# Designing an antibody against TusB, swap by swap

The target here is TusB, a subunit of the sulfurtransferase complex, from an unclassified Oleiphilus; in well-studied bacteria, TusB helps relay sulfur for tRNA modification. The antibody covers a patch with two characters: loops rich in acidic residues on one side, and on the other a helix that mixes acidic residues with greasy ones. Both the structures and the outcomes below are computer predictions from modelled interfaces, and nothing was measured.

Target sequence: MSTLHSINLPPSSKSDWETLINGLNDTDDVILIEDACYATTDLSLVNRILERIPHIYTLESDTLSRGLEPPLNKQVILCNYEMFVQLSCEHTKVISWTR

Starting design, heavy chain (HC) then light chain (LC): VH: QVQLQESGPGLVKPSETLSVTCTVSGGSISDAFDQWGWIRQPPGKGLEWIGSILGGIKKYYNPSLKSRVTISVDTSKNQFSLKLSSVTAADTAVYYCARARLLISTGGSNSLLFPFDHWGQGTLVTVSS VL: DIQMTQSPSTLSASVGDSVTITCRASQSISTVLAWYQQKPGKAPKLLIYKASSLQSGVPSRFSGSGSGTEFTLTISSLQPDDFATYYCQQASRGLSTFGQGTKLEIK

Folding the sequences together gives this model.
């Protein structure tokens, strides 16, 4: 069983981010949407996730609309809608981290 | 240059576990952009993907074989291994290890792609009494 | 699960001919497709990735096309070295499925 974690909460929502990170399995993926895309500039947070899984995905439209540059860490992948669909199809469930 | 070399016993008895190891040079099996796969080919037949590991972490298995397959990694030796349990004569094949490097679009391509661009020479494993 | 079906299973042709091999996916795979050449006793060799992009060192007489569920490999002006078995593959992360193969024989 594997999970795609979708999160739209900013890095300042520390409790939710801690819960997400502590619950990651090595079969899971993480996609950042909306204000969660600001996490791509937090190197400590990015590295904590990348210790568990090889890639983090950030939704391109949400990243660019916030004026964020392409991620410096190449393991953080700009993800368009078609790639998001591909990721969703590869997992048995999706968990949304939202308010 | 990435190079791959399979090793293991050429003969396995029925009902036992087939074990093959792939030694990698010229690259790291922990590289997050590399997927390391096992593919087999029974004599005179086509290619069958067995399983893969991405970045030394994420494991993927062919559903038809999943109950019998284990892929493991030894990062200190830069090796990954295949174990296939409860073998029968149908498991006689040439076993290949291969590398697939992630291709990510630069101009709007919207798919993750992992073509196997480097292969070992293969090792024949025969299942016989 | 996605199944990859190649046709024909065997194809006979002469040096100088042009041939086309077809690969069909049971569901859309976009352009997530690779083609391989395999000669007897040797490992497969990557020819084409992303349905139509030539791998480095592959002659331009090889070409690929298609998207979705239908794909073709075309070899123009066949050379003696091109007589081999050809495989298509869904080149995705995780589930990776090969076609049954097409043997290209000298007539």
């Amino acid at each position: 069983m594997s999970t795609l974690h979708s999160i739209n909460l900013p890095p300042s929502s520390k409790s939710d981010w801690e819960t997400l990170i502590n619950g990651l399995n090595d079969t899971d993926d993480v996609i950042l949407i909306e204000d969660a895309c600001y996490a791509t500039t937090d190197l400590s947070l990015v590295n904590r996730i990348l210790e568990r899984i090889p890639h983090i995905y950030t939704l391109e439209s949400d990243t660019l609309s916030r004026g964020l540059e392409p991620p410096l860490n190449k393991q953080v992948i700009l993800c368009n809608y078609e790639m998001f669909v591909q990721l969703s199809c590869e997992h048995t469930k999706v968990i949304s981290w939202t308010r | 240059q990435v190079q791959l070399q399979e090793s293991g016993p050429g003969l396995v008895k029925p009902s036992e576990t087939l074990s093959v190891t792939c030694t990698v040079s010229g690259g790291s099996i922990s590289d997050a952009f590399d997927q390391w796969g096992w593919i087999r080919q029974p004599p005179g037949k086509g290619l069958e993907w067995i399983g893969s590991i991405l970045g030394g972490i994420k494991k993927y298995y062919n559903p038809s074989l999943k109950s019998r397959v284990t892929i493991s990694v030894d990062t200190s030796k830069n090796q990954f291994s295949l174990k296939l349990s409860s073998v029968t004569a149908a498991d006689t094949a040439v076993y290949y290890c291969a590398r697939a490097r992630l291709l990510i679009s630069t101009g709007g391509s919207n798919s993750l792609l992992f073509p196997f661009d480097h292969w070992g020479q293969g090792t024949l494993v025969t299942v016989s009494s | 699960d996605i199944q990859m079906t190649q046709s024909p299973s065997t194809l006979s042709a002469s040096v100088g001919d042009s041939v086309t091999i077809t690969c069909r996916a049971s569901q859309s795979i976009s352009t997530v497709l690779a083609w391989y050449q395999q000669k007897p006793g040797k490992a497969p060799k990557l020819l084409i990735y992303k349905a139509s992009s030539l791998q480095s060192g592959v002659p331009s007489r090889f070409s690929g096309s298609g998207s979705g569920t239908e794909f073709t490999l075309t070899i123009s002006s066949l050379q003696p070295d091109d007589f081999a078995t050809y495989y298509c593959q869904q080149a995705s992360r995780g589930l990776s499925t090969f076609g049954q193969g097409t043997k290209l024989e000298i007539k």

Numbering runs straight along each chain, not by an antibody scheme. In the starting model, HC Lys58 reached the target's acidic loop at Asp26 to Asp29, and HC Leu54 rested on the target's Pro54 and His55. HC Ile104 met the target's Ile77, HC Leu112 sat against its Tyr57 and Met83, and LC Arg93 bridged its Asp29 and Glu90. Each round applied its swaps to the incumbent, meaning the best design so far.

## 1. HC Lys58 and HC Leu102

The swaps were HC lysine 58 to arginine and HC leucine 102 to phenylalanine. Lys58 formed a salt bridge with the target's Asp29, hydrogen-bonded to the backbone of Thr27 and Asp28, and lay against Pro54. Leu102 only grazed the target's His55 and Ile77.

After these two swaps, the binder was predicted to bind far more loosely, so the incumbent stayed. The model settled on no reliable placement, so there are no new contacts to read. Arginine keeps the positive charge, so charge alone doesn't explain the drop, and either swap could be responsible.

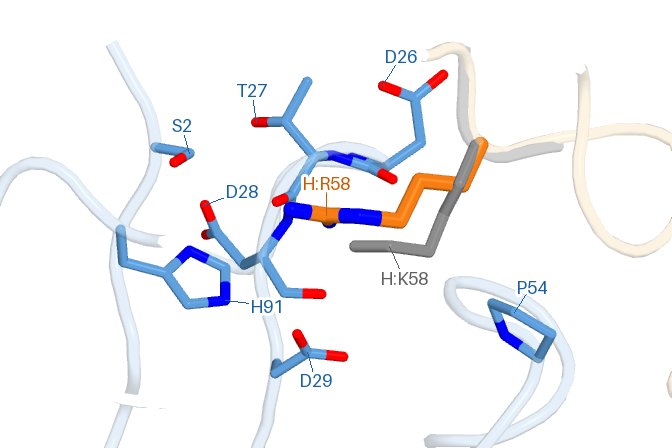
HC lysine 58 to arginine, laid onto the earlier design's pose, with the old side chain in gray, the new one in orange and the target's Ser2, Asp26, Thr27, Asp28, Asp29, Pro54 and His91 in blue. Dashes in these pictures mark polar contacts in a single prediction; only those that persist from model to model count as bonds in the text.

## 2. HC Tyr60, HC Arg101 and LC Arg93

This round combined HC tyrosine 60 to aspartate, HC arginine 101 to glutamine and LC arginine 93 to phenylalanine. Tyr60 and Arg101 had no lasting contact with the target. Arg93 had salt bridges to the target's Asp29 and Glu90 and a hydrogen bond to Tyr57.

With all three in place, binding to the target dropped sharply, per the model, and the incumbent stayed. Again the pose was too uncertain to interpret. Phenylalanine can't pair with acids as arginine does, which may have contributed, but the three swaps can't be separated.

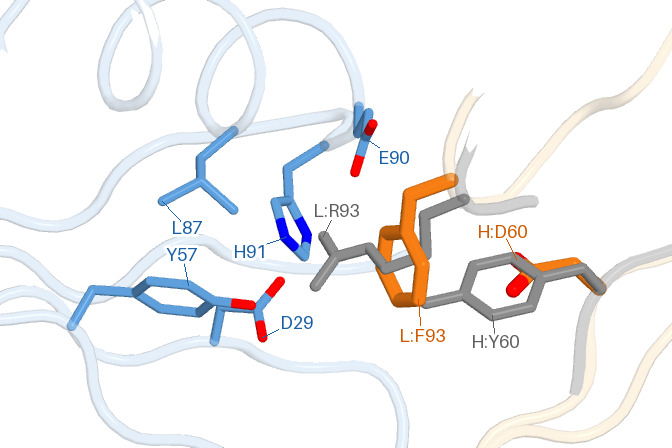
LC arginine 93 to phenylalanine and HC tyrosine 60 to aspartate, laid onto the earlier design's pose, with the target's Asp29, Tyr57, Leu87, Glu90 and His91.

## 3. HC Leu102 and LC Arg93

Here HC leucine 102 became tyrosine and LC arginine 93 became lysine. As before, Leu102 grazed the target's His55 and Ile77, while Arg93 held Asp29, Glu90 and Tyr57.

The variant was built from the incumbent, and toward the target it was predicted to be the weaker binder, so it was dropped. Lys93 kept Asp29 and Tyr57 but lost Glu90. Tyr102 made only slight contact with Ile77 and Met83, and HC Ile104 came away from Ile77. HC Phe33 and HC Leu112 gained some packing, so the contacts were mixed. The lost Glu90 salt bridge is one plausible cause.

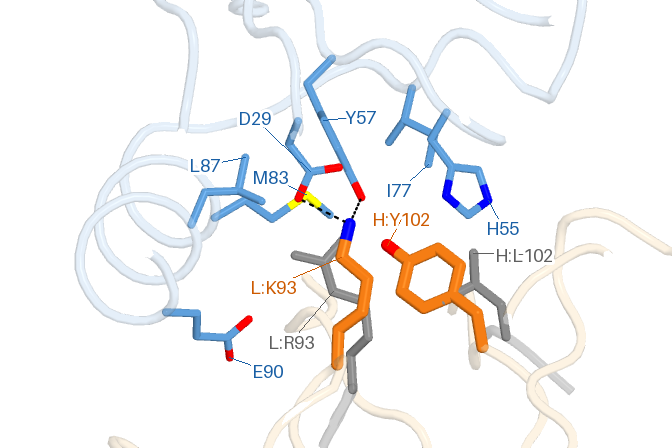
LC arginine 93 to lysine and HC leucine 102 to tyrosine, with the target's Asp29, His55, Tyr57, Ile77, Met83, Leu87 and Glu90.

## 4. HC Ile57 and LC Arg93

The swaps were HC isoleucine 57 to lysine and LC arginine 93 to proline. Ile57 rested on the target's Asp26, a greasy side chain against a charged one. Arg93 still had its two salt bridges and its bond to Tyr57.

The combined effect on binding was predicted to be favorable, and this variant became the new incumbent. Lys57 now hydrogen-bonded to the backbone of the target's Leu50. Pro93 merely brushed Gln86 and Glu90. A long, charged lysine probably suits this polar edge better than isoleucine does. The contacts don't explain why losing the arginine's salt bridges was tolerated.

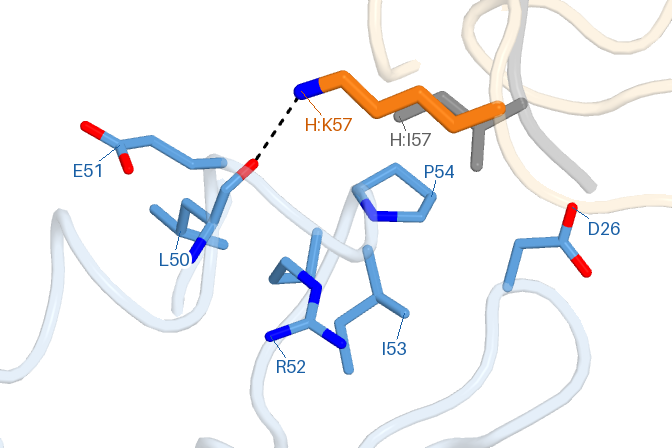
HC isoleucine 57 to lysine, with the target's Asp26, Leu50, Glu51, Arg52, Ile53 and Pro54.

## 5. HC Phe33 and LC Ser92

This pair was HC phenylalanine 33 to aspartate and LC serine 92 to glycine. Phe33 lay against the target's His55, Lys74 and Gln75, and Ser92 hydrogen-bonded to Glu90.

After the two swaps, the binder was expected to bind more tightly, and it replaced the incumbent. Asp33 traded the broad packing for a hydrogen bond to His55. Gly92 had only light contact with Gln86 and Glu90. A polar, acidic side chain plausibly fits beside histidine and lysine better than an aromatic ring does, though the swap at LC 92 may have played a part too.

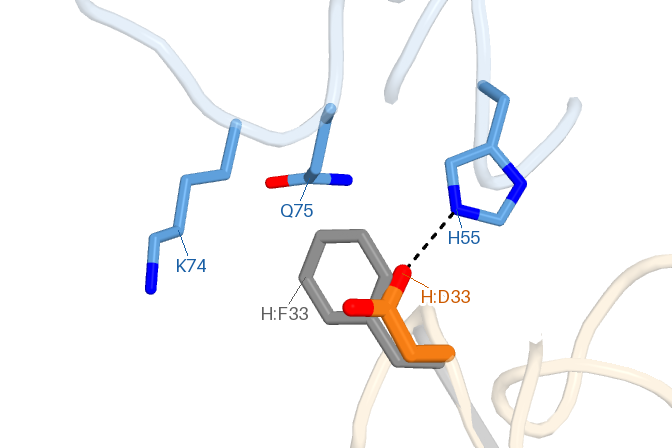
HC phenylalanine 33 to aspartate, with the target's His55, Lys74 and Gln75.

## 6. HC Asp33, HC Lys57 and LC Val32

Three swaps went in: HC aspartate 33 to asparagine, HC lysine 57 to isoleucine and LC valine 32 to asparagine. Asp33 hydrogen-bonded to the target's His55. Lys57 bonded to the backbone of Leu50 and lay along Glu51 and Arg52. Val32 just touched Gln86.

Binding to the target fell by a large margin, per the model, and the incumbent stayed. Asn33 kept the His55 bond and Asn32 still grazed Gln86, but Ile57 now only skimmed Asp26 and Arg52. The neighboring HC Lys59 also lost its salt bridge, hydrogen bond and packing at Asp26. Isoleucine can't make lysine's polar contacts, which probably accounts for some of the loss.

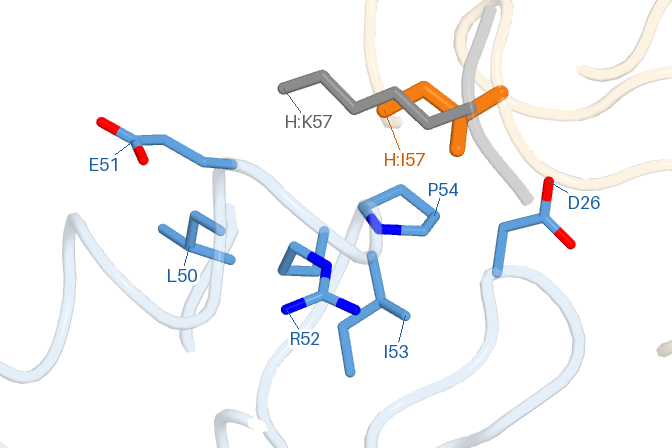
HC lysine 57 to isoleucine, with the target's Asp26, Leu50, Glu51, Arg52, Ile53 and Pro54.

## 7. HC Asp33 and HC Asn110

HC aspartate 33 went to asparagine and HC asparagine 110 to phenylalanine. Asp33 held the target's His55, while Asn110 sat lightly near Asn80, Glu82 and Met83.

The variant came from the incumbent and was predicted to be much the weaker binder, so it was not carried forward. Phe110 actually gained packing on Asn80 and Met83, plus a backbone hydrogen bond to Glu82, and Asn33 kept its bond to His55. Elsewhere, HC Lys57 moved off Glu51 and HC Lys59 lost its salt bridge with Asp26. A bulky ring at 110 may have cost more in the loops than it gained locally.

## 8. HC Leu54, HC Gly55 and HC Tyr61

The swaps were HC leucine 54 to histidine, HC glycine 55 to alanine and HC tyrosine 61 to asparagine. Leu54 packed against the target's Pro54 and His55, Gly55 skimmed Pro54, and Tyr61 covered Thr27.

The joint effect on binding was predicted to be strongly detrimental, and the incumbent held. His54 and Ala55 both met Pro54, but His55 was no longer covered and Asn61 had no steady contact. HC Lys57 and HC Lys59 also lost contacts, with Glu51 and Asp26. Smaller asparagine can't supply tyrosine's large aromatic surface, a likely part of the cost.

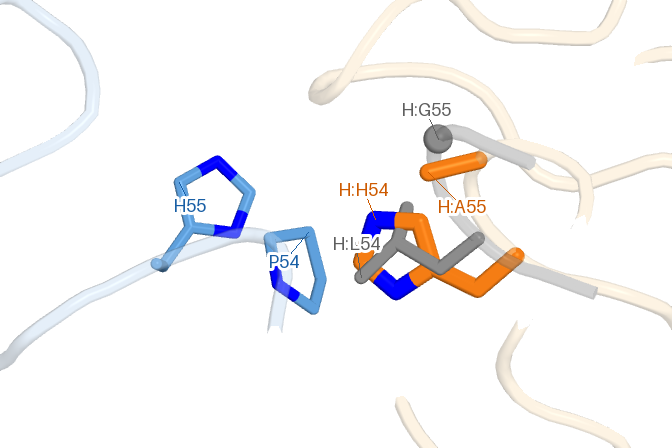
HC leucine 54 to histidine and HC glycine 55 to alanine, with the target's Pro54 and His55.

## 9. HC Ser111 and LC Gly92

HC serine 111 became threonine and LC glycine 92 became asparagine. Ser111 had slight contact with the target's Glu82, Met83 and Gln86; Gly92 had the same with Gln86 and Glu90.

After this pair, the binder was predicted to bind about as before, and the incumbent was kept. Thr111 now packed on Glu82, and Asn92 hydrogen-bonded to Gln86 while resting on Glu90. Against that, HC Leu112 lost its contact with Leu87. The new polar contacts may have been offset by that lost greasy one.

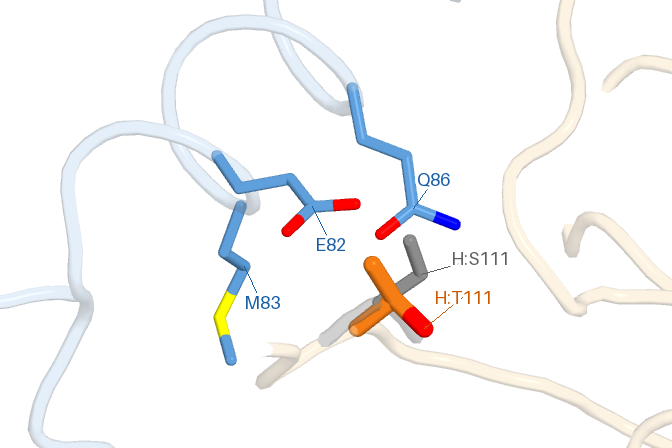
HC serine 111 to threonine, with the target's Glu82, Met83 and Gln86.

## 10. HC Ser109 and LC Gly92

This round took HC serine 109 to glutamate and LC glycine 92 to methionine. Ser109 made a backbone hydrogen bond to the target's Asn80, and Gly92 brushed Gln86 and Glu90.

Binding to the target dropped, per the model, so the incumbent stayed. Glu109 had no steady contact, and Met92 lay against Glu90. Negative glutamate is a doubtful choice near an acidic helix, and greasy methionine is a poor partner for a charged glutamate, but the two effects can't be told apart.

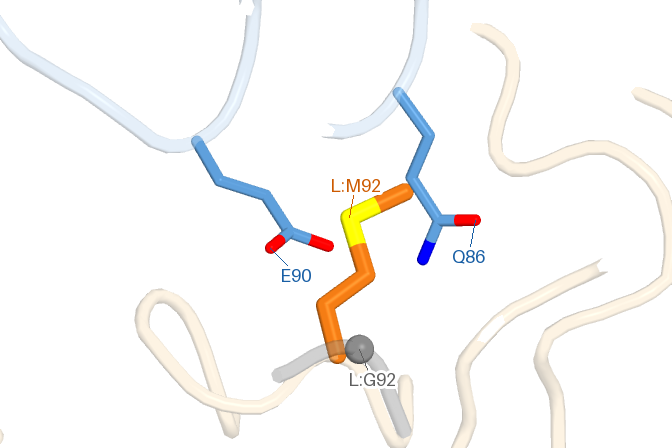
LC glycine 92 to methionine, with the target's Gln86 and Glu90.

## 11. HC Lys57 and HC Ile104

The swaps were HC lysine 57 to serine and HC isoleucine 104 to valine. Lys57 bonded to the backbone of the target's Leu50 and lay on Glu51 and Arg52. Ile104 packed on Ile77.

Built from the incumbent, this variant was predicted to be the weaker binder and went no further. Ser57 made only passing contact with Asp26, Arg52, Ile53 and Pro54. Val104 still covered Ile77 and added Met83. Since the greasy contact survived, the short, uncharged serine is the likelier problem, though the test doesn't isolate it.

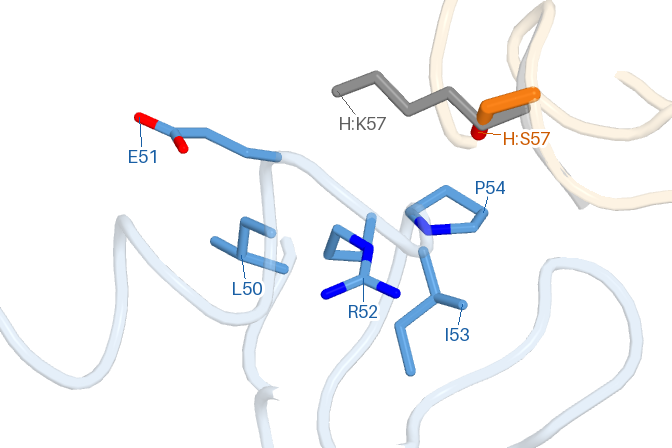
HC lysine 57 to serine, with the target's Leu50, Glu51, Arg52, Ile53 and Pro54.

## 12. HC Asp33, HC Lys58 and HC Tyr60

Here HC aspartate 33 went to phenylalanine, HC lysine 58 to arginine and HC tyrosine 60 to aspartate. Asp33 bonded to the target's His55. Lys58 had its salt bridge with Asp29 and packed on Thr27, Asp29 and Pro54. Tyr60 had no steady contact.

The effect on binding was predicted to be heavily detrimental, leaving the incumbent in place. No trustworthy pose came out, so the cause stays open. Losing the polar aspartate beside His55 is one possible contributor.

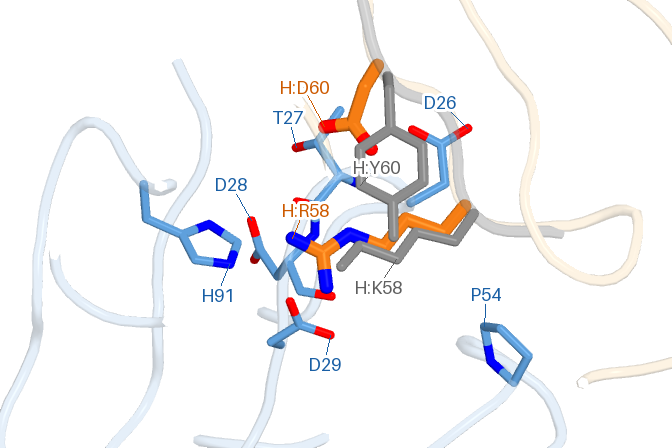
HC lysine 58 to arginine and HC tyrosine 60 to aspartate, laid onto the earlier design's pose, with the target's Asp26, Thr27, Asp28, Asp29, Pro54 and His91.

## 13. HC Gly55, HC Leu102 and HC Ser105

The three swaps were HC glycine 55 to serine, HC leucine 102 to serine and HC serine 105 to asparagine. Gly55 grazed the target's Pro54, Leu102 grazed His55 and Ile77, and Ser105 had no lasting contact.

After them, the binder was expected to bind far more loosely, and the incumbent stayed. The interface could not be modelled with confidence. Such light starting contacts don't explain so large a loss.

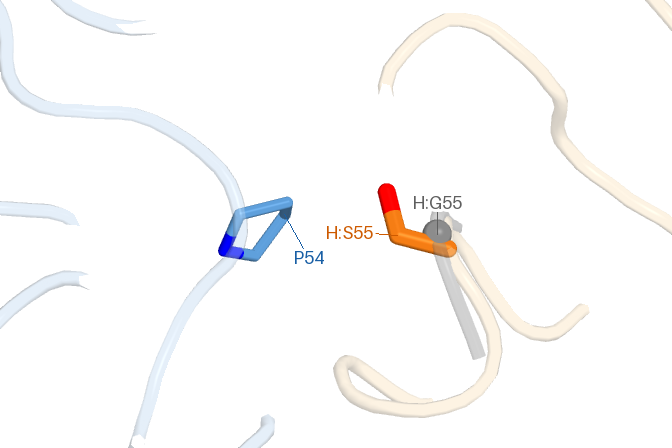
HC glycine 55 to serine, with the target's Pro54.

## 14. HC Lys58, HC Lys59 and LC Gly94

This round put in three arginines: at HC lysine 58, HC lysine 59 and LC glycine 94. Lys58 bridged the target's Asp29, Lys59 held Asp26 through a salt bridge and a backbone-to-backbone hydrogen bond, and Gly94 just touched Glu90.

Binding to the target fell steeply, per the model, and the incumbent remained. Arg94 picked up many contacts, including a salt bridge with Asp29, and Arg58 kept its own. But Arg59 lost Asp26 altogether, and HC Lys57 let go of Leu50 and Glu51. Bulkier arginines may have crowded out a well-placed set of lysines.

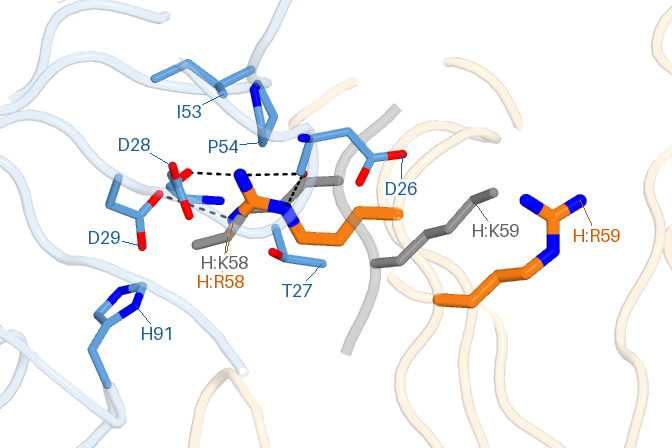
HC lysine 58 to arginine and HC lysine 59 to arginine, with the target's Asp26, Thr27, Asp28, Asp29, Ile53, Pro54 and His91.

## 15. HC Ile104 and HC Leu112

HC isoleucine 104 became glutamate and HC leucine 112 became asparagine. Ile104 packed on the target's Ile77. Leu112 packed on Tyr57, Met83 and Leu87, and its backbone bonded to Gln86.

This variant of the incumbent was predicted to be by far the weaker binder, and it was set aside. The pose was unreliable. Placing a charged and a polar side chain against a greasy patch is a plausible reason.

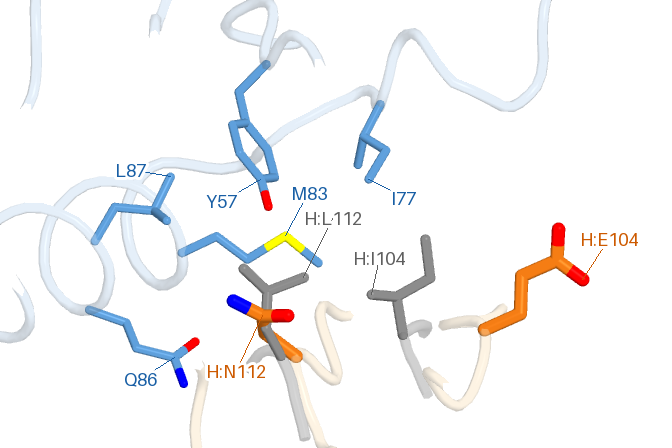
HC leucine 112 to asparagine and HC isoleucine 104 to glutamate, laid onto the earlier design's pose, with the target's Tyr57, Ile77, Met83, Gln86 and Leu87.

## 16. HC Asp33 and HC Lys58

The pair was HC aspartate 33 to asparagine and HC lysine 58 to arginine. Asp33 bonded to the target's His55, and Lys58 bridged Asp29.

The effect on binding was predicted to be detrimental, so the incumbent stayed. Both direct contacts survived, and Arg58 even added hydrogen bonds to the backbone of Asp26 and Asp28. The losses were next door: HC Lys57 left Leu50 and Glu51, and HC Lys59 lost its backbone bond to Asp26. The larger arginine may have disturbed its neighbors.

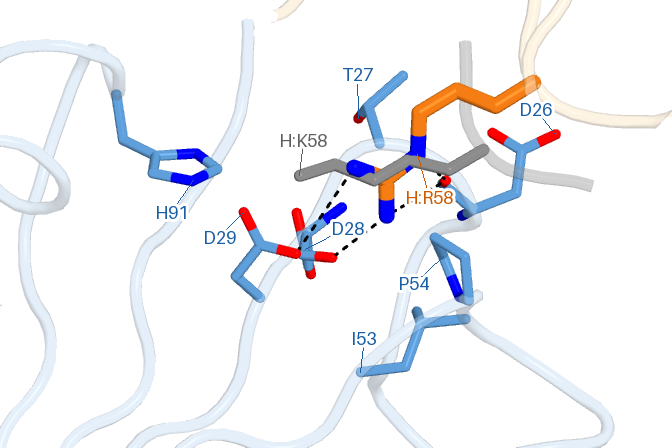
HC lysine 58 to arginine, with the target's Asp26, Thr27, Asp28, Asp29, Ile53, Pro54 and His91.

## 17. HC Ser111, LC Gly92 and LC Ser96

The swaps were HC serine 111 to threonine, LC glycine 92 to asparagine and LC serine 96 to glutamine. Ser111 and Gly92 had only slight contacts with the target's helix, and Ser96 had none that lasted.

After these, the binder was predicted to bind more tightly, and it became the incumbent. Thr111 packed on Glu82, Asn92 bonded to Gln86 and rested on Glu90, and the backbone of LC Gly94 gained a hydrogen bond to Glu90. The first two swaps alone had come out level in round 9, so glutamine 96 appears to have made the difference. It doesn't touch the target itself, so any help is probably indirect.

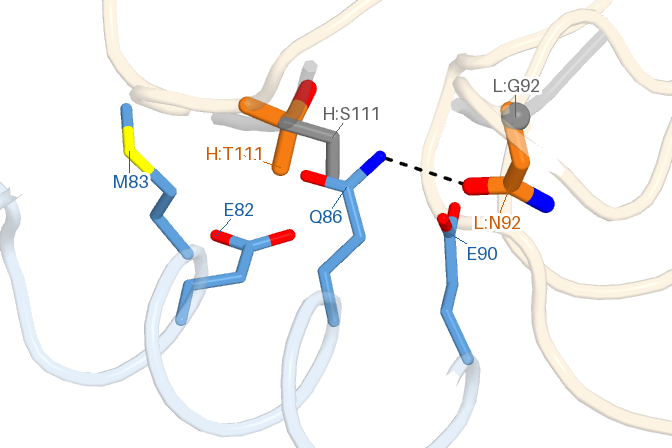
HC serine 111 to threonine and LC glycine 92 to asparagine, with the target's Glu82, Met83, Gln86 and Glu90.

## 18. HC Asn110 and LC Ser30

HC asparagine 110 went to arginine and LC serine 30 to lysine. Asn110 packed on the target's Asn80, and Ser30 hydrogen-bonded to Glu82.

Binding to the target held steady, per the model, so the incumbent was kept. Arg110 gained a salt bridge with Glu60 and a hydrogen bond to the backbone of Leu78, and Lys30 formed a salt bridge with Glu82. LC Leu95 lost its packing on Glu90. The new charge pairs look sensible, but the contacts don't show why they brought no net gain.

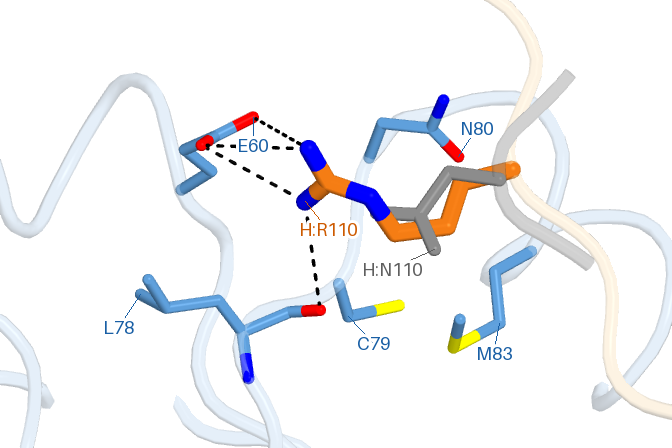
HC asparagine 110 to arginine, with the target's Glu60, Leu78, Cys79, Asn80 and Met83.

## The best design

The design from round 17 finished on top, and it was predicted to bind far better than the start. It carries HC Asp33, Lys57 and Thr111, and LC Asn92, Pro93 and Gln96.

Final design, HC then LC: VH: QVQLQESGPGLVKPSETLSVTCTVSGGSISDADDQWGWIRQPPGKGLEWIGSILGGKKKYYNPSLKSRVTISVDTSKNQFSLKLSSVTAADTAVYYCARARLLISTGGSNTLLFPFDHWGQGTLVTVSS VL: DIQMTQSPSTLSASVGDSVTITCRASQSISTVLAWYQQKPGKAPKLLIYKASSLQSGVPSRFSGSGSGTEFTLTISSLQPDDFATYYCQQANPGLQTFGQGTKLEIK

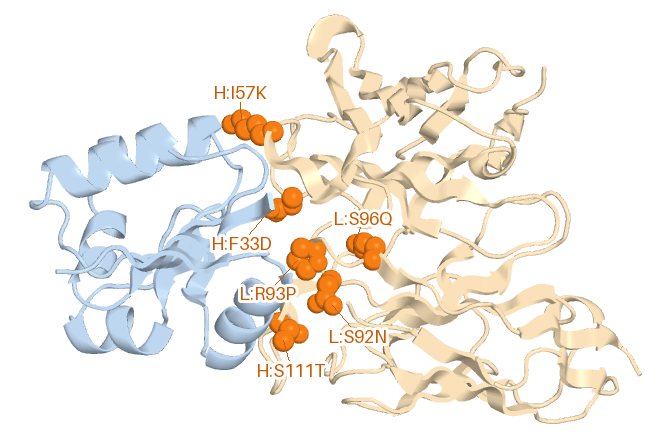
The whole final complex, with the target in pale blue, the binder in pale orange and the side chains that differ from the start as orange spheres.

## What this target wants from a binder

The predictions favor lysines facing the acidic loops. HC Lys57, Lys58 and Lys59 work as a group on the target's Leu50 to Arg52 and Asp26 to Asp29. Isoleucine and serine at 57 both came with losses, and so did every arginine at 58, although always alongside other swaps. Positive charge alone doesn't seem to be enough; the neighbors must keep their places.

Beside the target's His55, HC 33 seems to want aspartate. Asparagine kept the hydrogen bond, yet appeared only in weaker variants, again never alone. HC Leu54 and Tyr61 look worth keeping for their cover over Pro54 and Thr27.

Against Ile77, Tyr57, Met83 and Leu87, greasy side chains at HC 104 and 112 are the safer choice, and polar or charged ones there are best avoided. Along the helix, small or polar residues suit Glu82, Gln86 and Glu90: HC Thr111, LC Ser30 and LC Asn92. Methionine at LC 92 and glutamate at HC 109 fell together, so both are suspect.

LC 93 is the least settled position. Proline came with a gain, while lysine and phenylalanine came with losses, and the contacts don't say why. LC Gln96 is a reminder that a residue that never touches the target may still matter.